# Tuning a minibinder against a Verrucomicrobium host attachment protein

The starting design was an 88-residue, three-helix minibinder set against a host attachment protein from Verrucomicrobium. All structures and outcomes described here are computed predictions, unverified by experiment.

Target sequence: MKTPPLLIVADRGVIKTFMANGQQAGSVPQLADTIRIDEAHQKYQDIYTDQAGSFAKRGTGHVGNSTAERMHVDTEKETRIIRLIGEHVTELLDLHRPKKWGFAAPSDINGAILSHLSQAWTNAIEVNLTKDLTKESPAHLRDHFLAARGAA

Starting binder: SEEEKKLRKELKELVKKQAKEAEKRLKDVKTEEEALKIIDEIREKFSKEENELSQKVIAYYAAHGEPWFSVPYIIFFALKKVWKKLKQ

The predicted pose of the binder on its target:
């Protein structure tokens, strides 16, 4: 039993891509991409800027402790984060062009992220897990995806 | 760190080189399919430099345990943004 050849795992702060060489059953997937959503806004996106991202030029308006009220989750911020994740996932898929892939993201954003993808890419999903797997080791990540494909 | 800053600078220069070529070759491209084909061609032209930089980045993070970032992704994303800007 093998994992899908490309695995993308995401939460609100990070997206990771793992490549599984499908020639070796049970092999540990290799980390290929890490995109930190807040840091990608800062450094690597600045190399060639997304002109649509000029919202940050208005300043934040967060004064003092930016985490002063985590309970003040703005629906607009949530919608923007989900859209950004979907955009990055699409770009990763366009870069790697897998025949089939696996996805994982927390249950509260998983479906919303997928709704931003083309029908072709959503149809290519082999396994979808509604879990935050971004902190798992590559071996544990593999085990999660293998278990979801069915116990063999 | 000093080595990570050097790697980021190399990446920036490599993106700059490819972006200049992308500005010329993507100027009149109307479809995403054609744009992706041309982006692949540009990346292939610079593939030696991309591979060398990727190996340096991989070696750096293997030694330091820092989060990995992808040279191919950053270049690809940057070139696609060039096309999107030209389409405006």
């Amino acid at each position: 039993m093998k994992t899908p050849p490309l695995l993308i795992v995401a939460d609100r702060g990070v997206i990771k891509t793992f490549m599984a060489n499908g020639q070796q059953a049970g092999s540990v997937p290799q980390l290929a991409d890490t995109i930190r959503i807040d840091e990608a806004h800062q450094k690597y996106q600045d190399i060639y800027t997304d002109q649509a991202g000029s919202f940050a030029k208005r300043g934040t308006g967060h004064v003092g402790n930016s985490t002063a009220e985590r309970m003040h989750v703005d629906t607009e911020k949530e919608t923007r984060i989900i859209r950004l994740i979907g955009e990055h996932v699409t770009e990763l898929l366009d870069l790697h062009r897998p025949k089939k892939w696996g996805f994982a993201a927390p249950s509260d954003i998983n479906g919303a992220i997928l709704s931003h993808l083309s029908q072709a890419w959503t149809n290519a999903i082999e396994v979808n897990l509604t879990k935050d797997l971004t902190k798992e080791s590559p071996a544990h990540l593999r085990d999660h995806f293998l278990a979801a494909r069915g116990a063999a | 760190s000093e080595e990570e800053k050097k790697l980021r600078k190399e990446l920036k220069e490599l993106v700059k080189k490819q972006a200049k070529e992308a500005e010329k070759r993507l100027k009149d491209v109307k479809t995403e399919e054609e744009a992706l084909k041309i982006i692949d061609e540009i990346r292939e032209k610079f593939s030696k430099e991309e591979n060398e930089l990727s190996q340096k980045v991989i070696a750096y993070y293997a030694a330091h345990g820092e989060p990995w970032f992808s040279v191919p992704y950053i270049i690809f994303f940057a070139l696609k943004k060039v096309w999107k800007k030209l389409k405006q």

The binder's first helix lay along target Lys43, Tyr44, Ile47 and Tyr48, and its second formed a salt bridge from Asp40 to target Arg97. The following loop met the target strand around Asp33, while the third helix rested on the target helix bearing Glu91, Asp94 and Leu95. Each variant was made from, and compared with, the best design so far, called the incumbent.

## 1. Arg43Asn/Lys85Gln

Arg43Asn/Lys85Gln rendered the binder far less potent in predicted binding. Binder Arg43, in helix 2, had only grazed target Leu95, and Lys85, in helix 3, had no steady partner. The variant could not be placed reliably on the target, a result these sparse contacts did not explain.

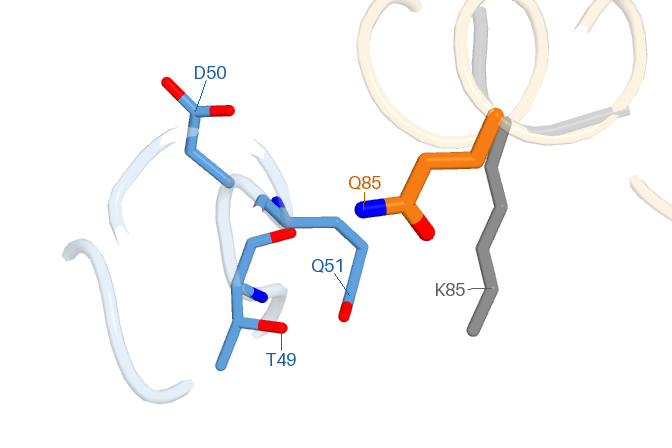
Lys85Gln, overlaid on the earlier pose near target Thr49, Asp50 and Gln51, with the old side chain gray, the new one orange and target residues blue. The close-ups each come from a single predicted structure, whose polar contacts are dashed; the text counts only contacts that most of the models share.

## 2. Glu32Lys/Ser54Asn

Carrying Glu32Lys/Ser54Asn, the binder improved in predicted binding and became the incumbent. In helix 2, Glu32 had faced the like charge of target Asp94, whereas Lys32 formed a salt bridge with it. Position 54 made no steady contact in either form. Turning repulsion into attraction was a plausible explanation, although neither change was tested alone.

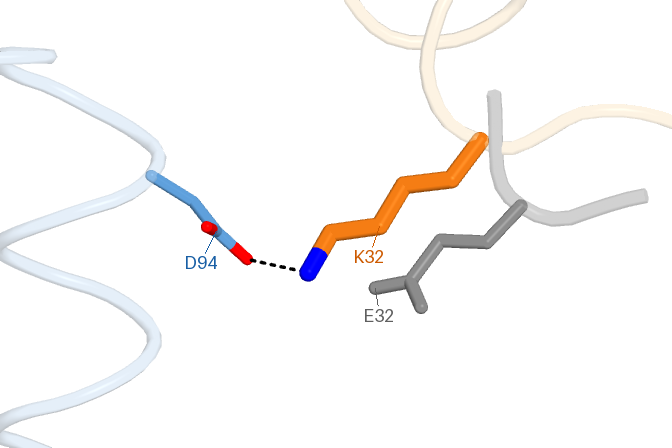
Glu32Lys beside target Asp94.

## 3. Lys16Leu

For Lys16Leu, modelled binding was essentially unchanged, and the incumbent stayed. Lys16, in helix 1, had rested against target Gln51, which leucine scarcely reached. That contact apparently contributed little.

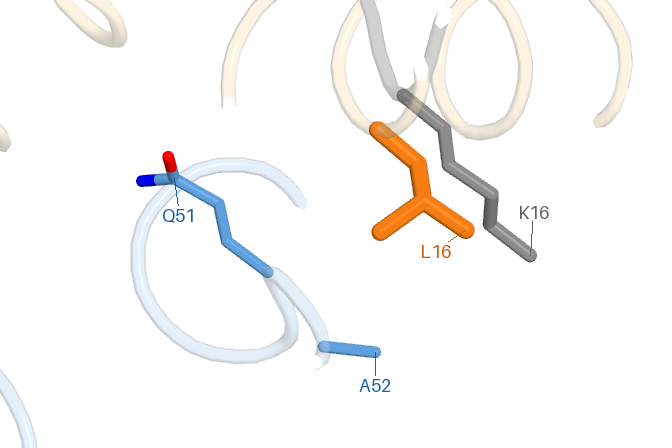
Lys16Leu near target Gln51 and Ala52.

## 4. Leu36Phe/Phe76Gln

Calculations indicated that Leu36Phe/Phe76Gln strongly disfavored complex formation. Binder Leu36 had lightly touched target Asp94 and Arg97, while binder Phe76 had covered target Asp94 and Leu95. No dependable pose remained. Either crowding in helix 2 or lost hydrophobic surface in helix 3 could have been responsible.

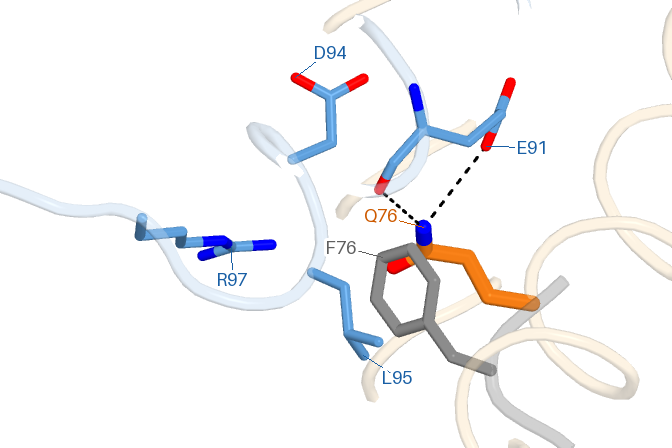
Phe76Gln with target Glu91, Asp94, Leu95 and Arg97.

## 5. Phe77Leu

Phe77Leu was predicted to be affinity-enhancing and was carried forward. In helix 3, Phe77 had contacted target Tyr48 and Glu91, and leucine retained the latter contact. Binder Phe76 now also reached target Glu91, and binder Pro67 met target Arg36. The smaller hydrophobic side chain may have let the helix settle more closely.

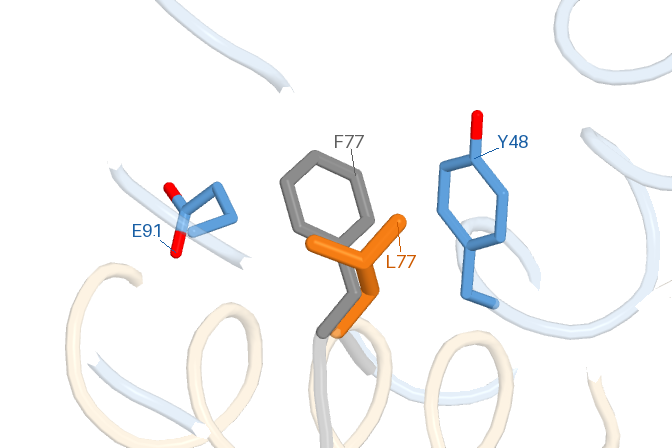
Phe77Leu with target Tyr48 and Glu91.

## 6. Leu77Phe/Lys81Ile

When Leu77Phe/Lys81Ile was evaluated, its computed effect on binding was strongly unfavorable. Phe77 contacted target Tyr44 as well as Glu91, and Ile81 lay against target Tyr48 as lysine had. Elsewhere, packing was lost, including that of binder Tyr73 on target His88 and binder Leu36 on target Arg97. This fitted a preference for leucine at 77, though Ile81 may have shared the cost.

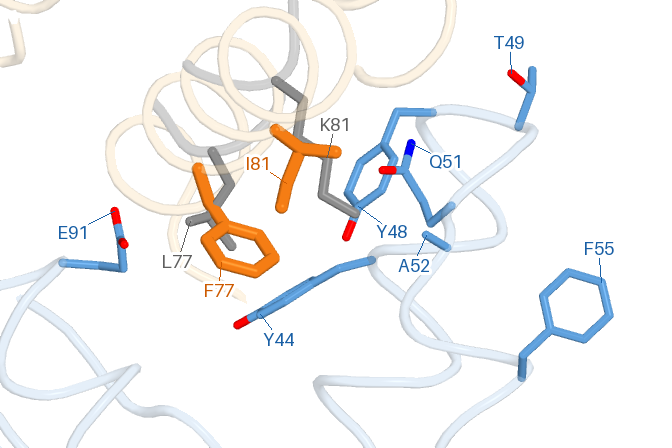
Leu77Phe/Lys81Ile near target Tyr44, Tyr48 and Glu91.

## 7. Lys16Tyr/Arg43Phe

Lys16Tyr/Arg43Phe made the binder less potent in modelled binding. Tyr16 brushed target Gln51, and Phe43 engaged target Leu95 more fully than arginine had, but binder Leu36 lost target Asp94. The added aromatic contact apparently did not repay what the pair gave up.

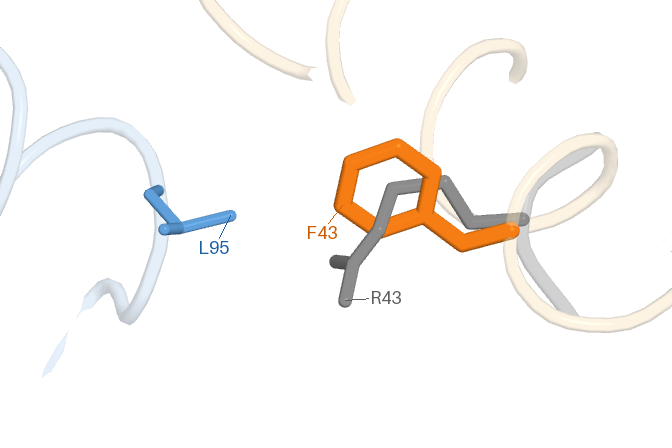
Arg43Phe beside target Leu95.

## 8. Trp68Val

With Trp68Val, the binder was about equal to the incumbent in predicted binding, and the change was not kept. The loop tryptophan had spread across target Leu31, Ala32 and Asp33, whereas valine found no steady partner. The large ring thus seemed dispensable despite its contacts.

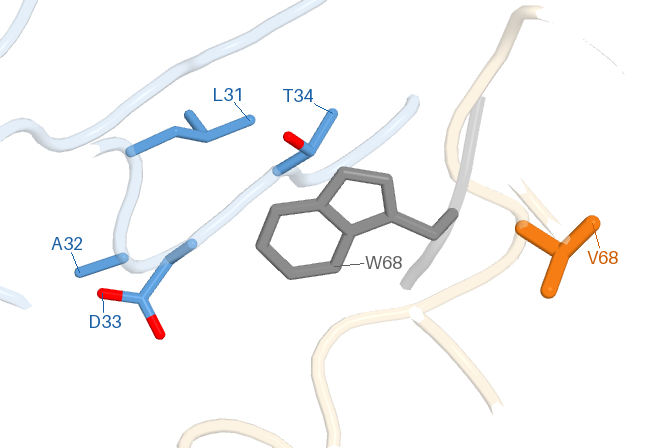
Trp68Val alongside target Leu31, Ala32, Asp33 and Thr34.

## 9. Leu77Asn

For Leu77Asn, computed binding was greatly weakened. Leucine had packed against target Glu91, but asparagine only skimmed that residue and target Tyr48. Binder Phe76 also lost target Glu91. Shrinking the side chain was evidently not enough: position 77 appeared to need nonpolar surface as well.

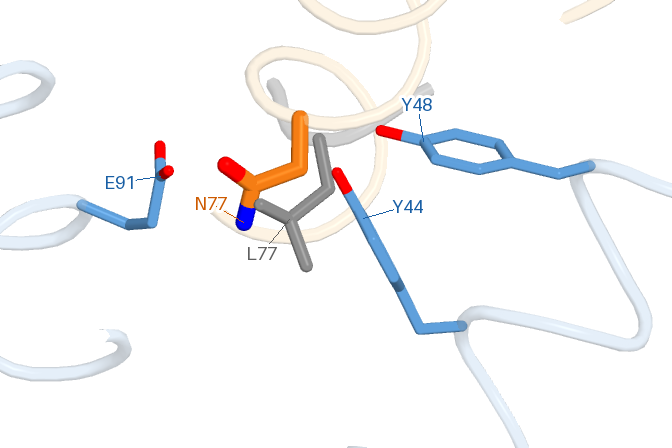
Leu77Asn with target Tyr44, Tyr48 and Glu91.

## 10. Glu4Met/Ala19Met

Calculations indicated that Glu4Met/Ala19Met was roughly neutral toward complex formation, so the incumbent stood. Binder Glu4 gave up a salt bridge to target Lys43, and neither methionine in helix 1 made a steady contact. The bridge was probably worth little, as is common for exposed ion pairs.

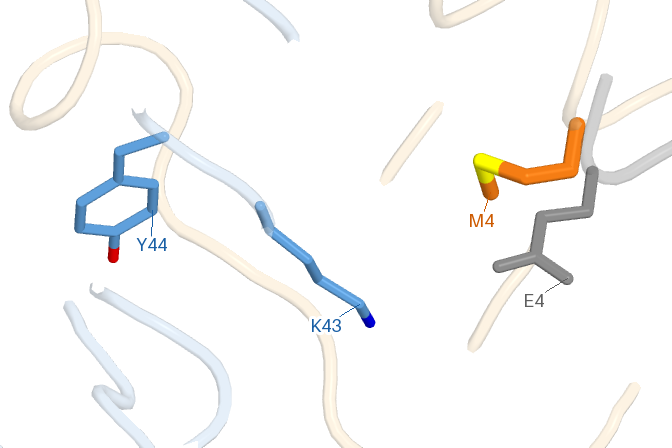
Glu4Met near target Lys43 and Tyr44.

## 11. Lys16Leu/Phe69Ile

Lys16Leu/Phe69Ile was predicted to be affinity-reducing. Position 16 had no steady contact before or after. In the loop, Phe69 had leaned on target Tyr44, whereas Ile69 met target Ile35 and Ala40, and the neighboring backbone gained hydrogen bonds to target Asp33 and Thr34. Since Lys16Leu had been neutral on an earlier incumbent, isoleucine was the likelier cause.

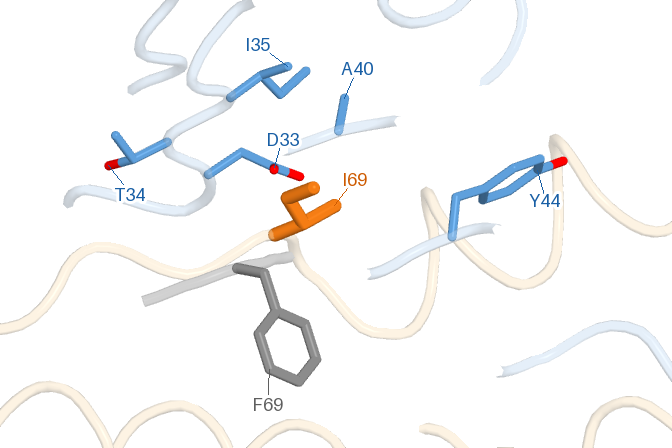
Phe69Ile with target Thr34, Ile35, Ala40 and Tyr44.

## 12. Phe69Val/Phe76Trp

Evaluation of Phe69Val/Phe76Trp gave a strongly unfavorable binding prediction. Val69 retained target Tyr44, while Trp76 kept target Asp94 and Leu95 and exchanged packing on Glu91 for a hydrogen bond. The loop again gained hydrogen bonds to the target strand, but binder Leu36 lost target Asp94 and Arg97. The larger ring may have displaced helix 2, although valine's share was unresolved.

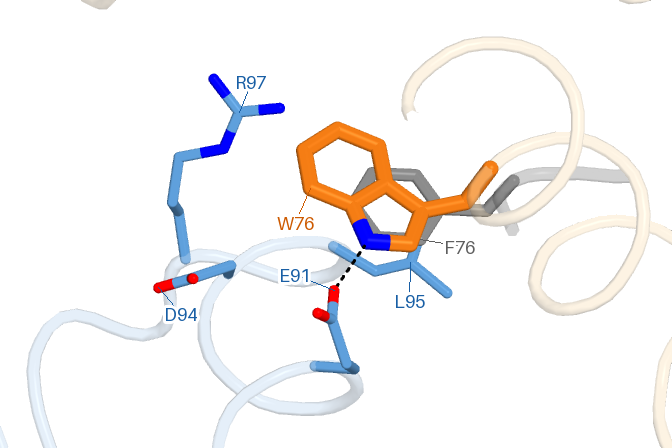
Phe76Trp with target Glu91, Asp94, Leu95 and Arg97.

## 13. Arg43Ile

Arg43Ile rendered the binder far less potent in predicted binding. Although arginine had made only glancing contact with target Leu95, replacing it alone left no reliable pose. The contacts did not explain this. Arg43 may have supported the binder's fold or charge balance, which would also fit the variants carrying asparagine and phenylalanine there.

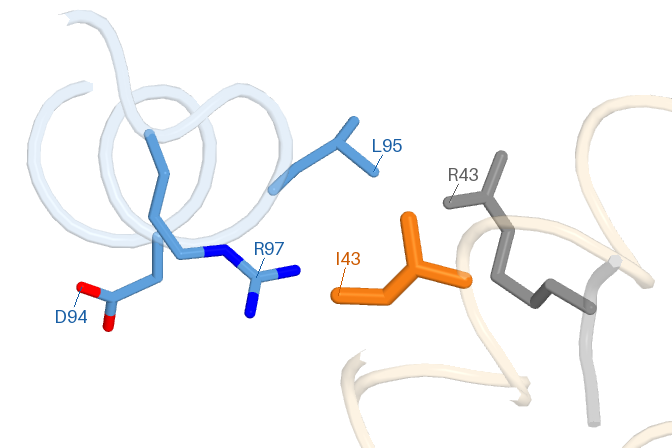
Arg43Ile, overlaid on the earlier pose near target Asp94, Leu95 and Arg97.

## 14. Leu36Ile/Lys80Glu

Carrying Leu36Ile/Lys80Glu, the binder was impaired in modelled binding. Ile36 preserved leucine's contacts with target Asp94 and Arg97. In helix 3, Lys80 had formed salt bridges to target Glu91 and Asp94, and glutamate put a negative charge beside both. Repulsion was a natural explanation, though the pairing did not isolate it.

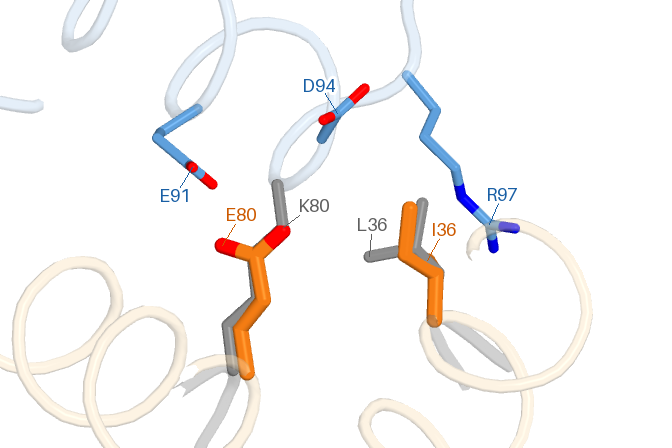
Leu36Ile/Lys80Glu with target Glu91, Asp94 and Arg97.

## 15. Lys12Pro/Tyr61Phe

For Lys12Pro/Tyr61Phe, predicted binding was about the same, and neither change was kept. Binder Lys12 had paired with target Asp46 and touched Ile47, whereas proline met target Tyr48. Phe61 lacked tyrosine's hydrogen bond to target Tyr44. The binder shifted, bringing its Leu77 and Ala78 against target Thr49, and the new packing may have offset the losses.

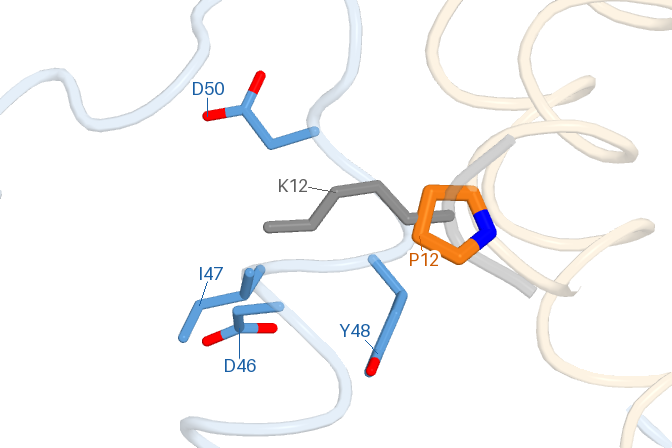
Lys12Pro near target Asp46, Ile47, Tyr48 and Asp50.

## 16. Arg8His/Leu77Phe

Calculations indicated that Arg8His/Leu77Phe disfavored complex formation. In helix 1, Arg8 had lain against target Tyr44 and hydrogen-bonded to the backbone of target Lys43, despite their like charges. Histidine merely grazed target Ile47. Phe77 reached target Tyr44, but binder Phe76 and Ala78 lost target Glu91 and Tyr48, respectively. Either change could have contributed.

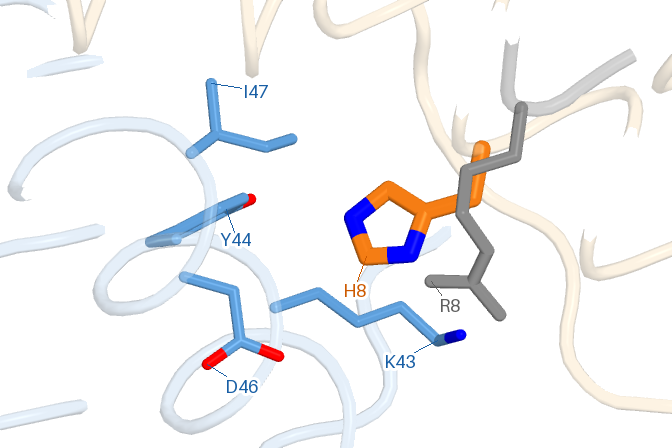
Arg8His near target Lys43, Tyr44, Asp46 and Ile47.

## 17. Leu36Met/Ser70Pro

Leu36Met/Ser70Pro was predicted to be sharply affinity-reducing. Binder Leu36 had contacted target Asp94 and Arg97, and binder Ser70 had hydrogen-bonded to target Asp33. The variant had no well-defined placement. Proline lacks both a hydroxyl and a backbone NH and may have disrupted the loop, though methionine's effect was not separated.

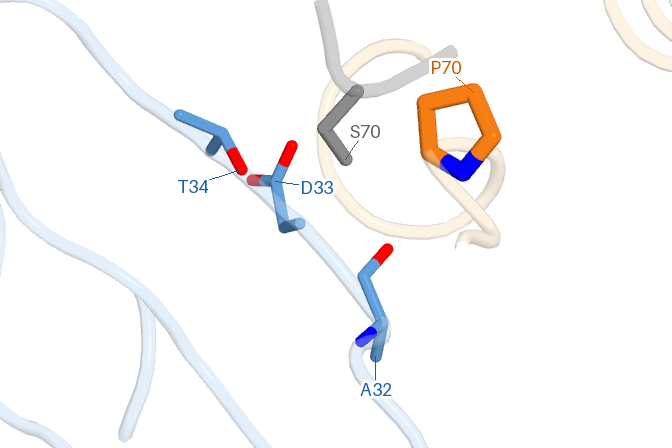
Ser70Pro beside target Ala32, Asp33 and Thr34.

## 18. Leu36Lys/Lys84Met

On evaluation, Leu36Lys/Lys84Met was strongly unfavorable for computed binding. Lys36 formed a salt bridge with target Asp94 but no longer packed against Arg97, and binder Lys32 lost its own bridge to that aspartate. Met84 gave up a faint contact with target Glu91. The new ion pair may simply have displaced an existing one at the expense of packing.

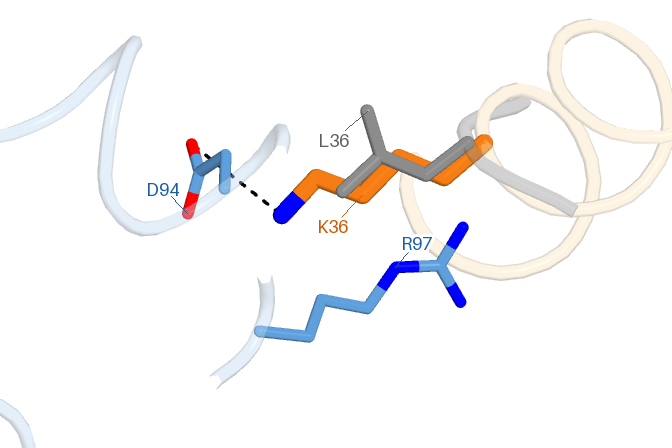
Leu36Lys with target Asp94 and Arg97.

## 19. Trp68Val/Phe69Thr

Trp68Val/Phe69Thr rendered the binder more potent in predicted binding, and both changes were kept. Val68 left the target strand and took over Phe69's contact with target Tyr44. Thr69 hydrogen-bonded to the backbone of target Thr34 through both its own backbone and its hydroxyl. Binder Pro67 also reached target Thr34, and the Ser70 backbone bonded to target Asp33.

Because Trp68Val alone had been neutral, the gain appeared to require threonine, possibly in cooperation with valine. Backbone bonds to this strand had also appeared in the poorer Ile69 and Val69 variants, so the hydroxyl or the rearranged packing may have made the difference.

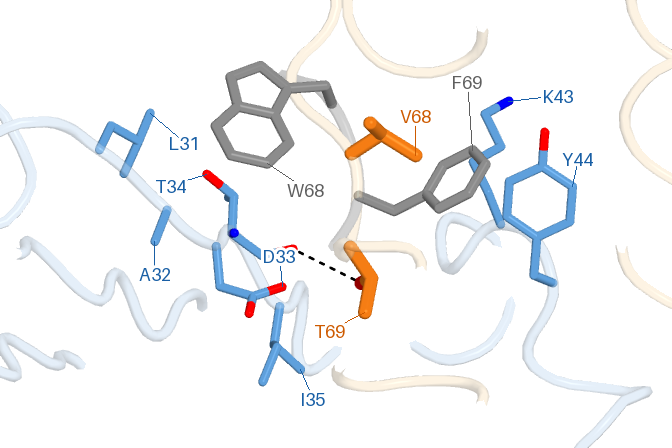
Trp68Val/Phe69Thr with target Asp33, Thr34, Ile35 and Tyr44.

## The final design and what the target favors

The best design was variant 19, which carried Glu32Lys/Ser54Asn/Trp68Val/Phe69Thr/Phe77Leu. It was predicted to bind far better than the starting design, with a confidently modelled interface.

Final binder: SEEEKKLRKELKELVKKQAKEAEKRLKDVKTKEEALKIIDEIREKFSKEENELNQKVIAYYAAHGEPVTSVPYIIFLALKKVWKKLKQ

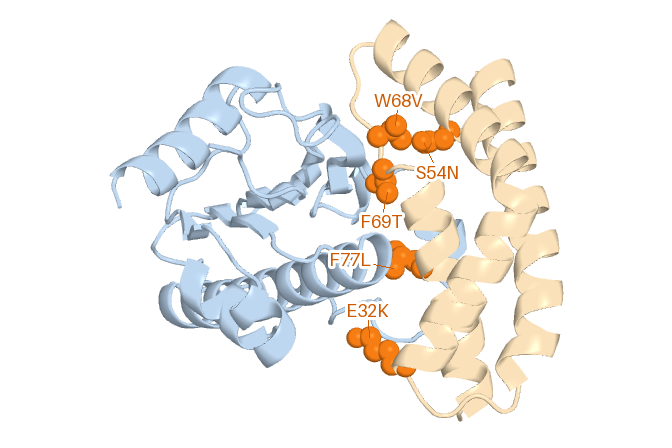
The final complex, with the target pale blue, the binder pale orange and side chains that differ from the start as orange spheres.

Against the target helix, the predictions favored hydrophobic packing bordered by complementary charges. Binder Leu36, Tyr73, Phe76 and Leu77 supplied the packing, with leucine preferred to phenylalanine or asparagine at 77. Binder Lys32, Lys80 and Lys84 met the acidic patch of target Glu91 and Asp94, while binder Asp40 paired with target Arg97.

At the target strand, they favored small hydrogen-bonding residues, binder Thr69 and Ser70, with Val68 covering target Tyr44. Binder Arg8, Leu11 and Ile74 added packing around target Tyr44, Ile47 and Tyr48, whereas binder positions 4, 12, 16 and 19 appeared more tolerant.

The predictions argued most directly against replacing binder Arg43 or putting a small polar residue at 77. On the less certain evidence of paired changes, they also disfavored an acid at 80, proline at 70, glutamine or tryptophan at 76, isoleucine or valine at 69, and substitutions for Leu36.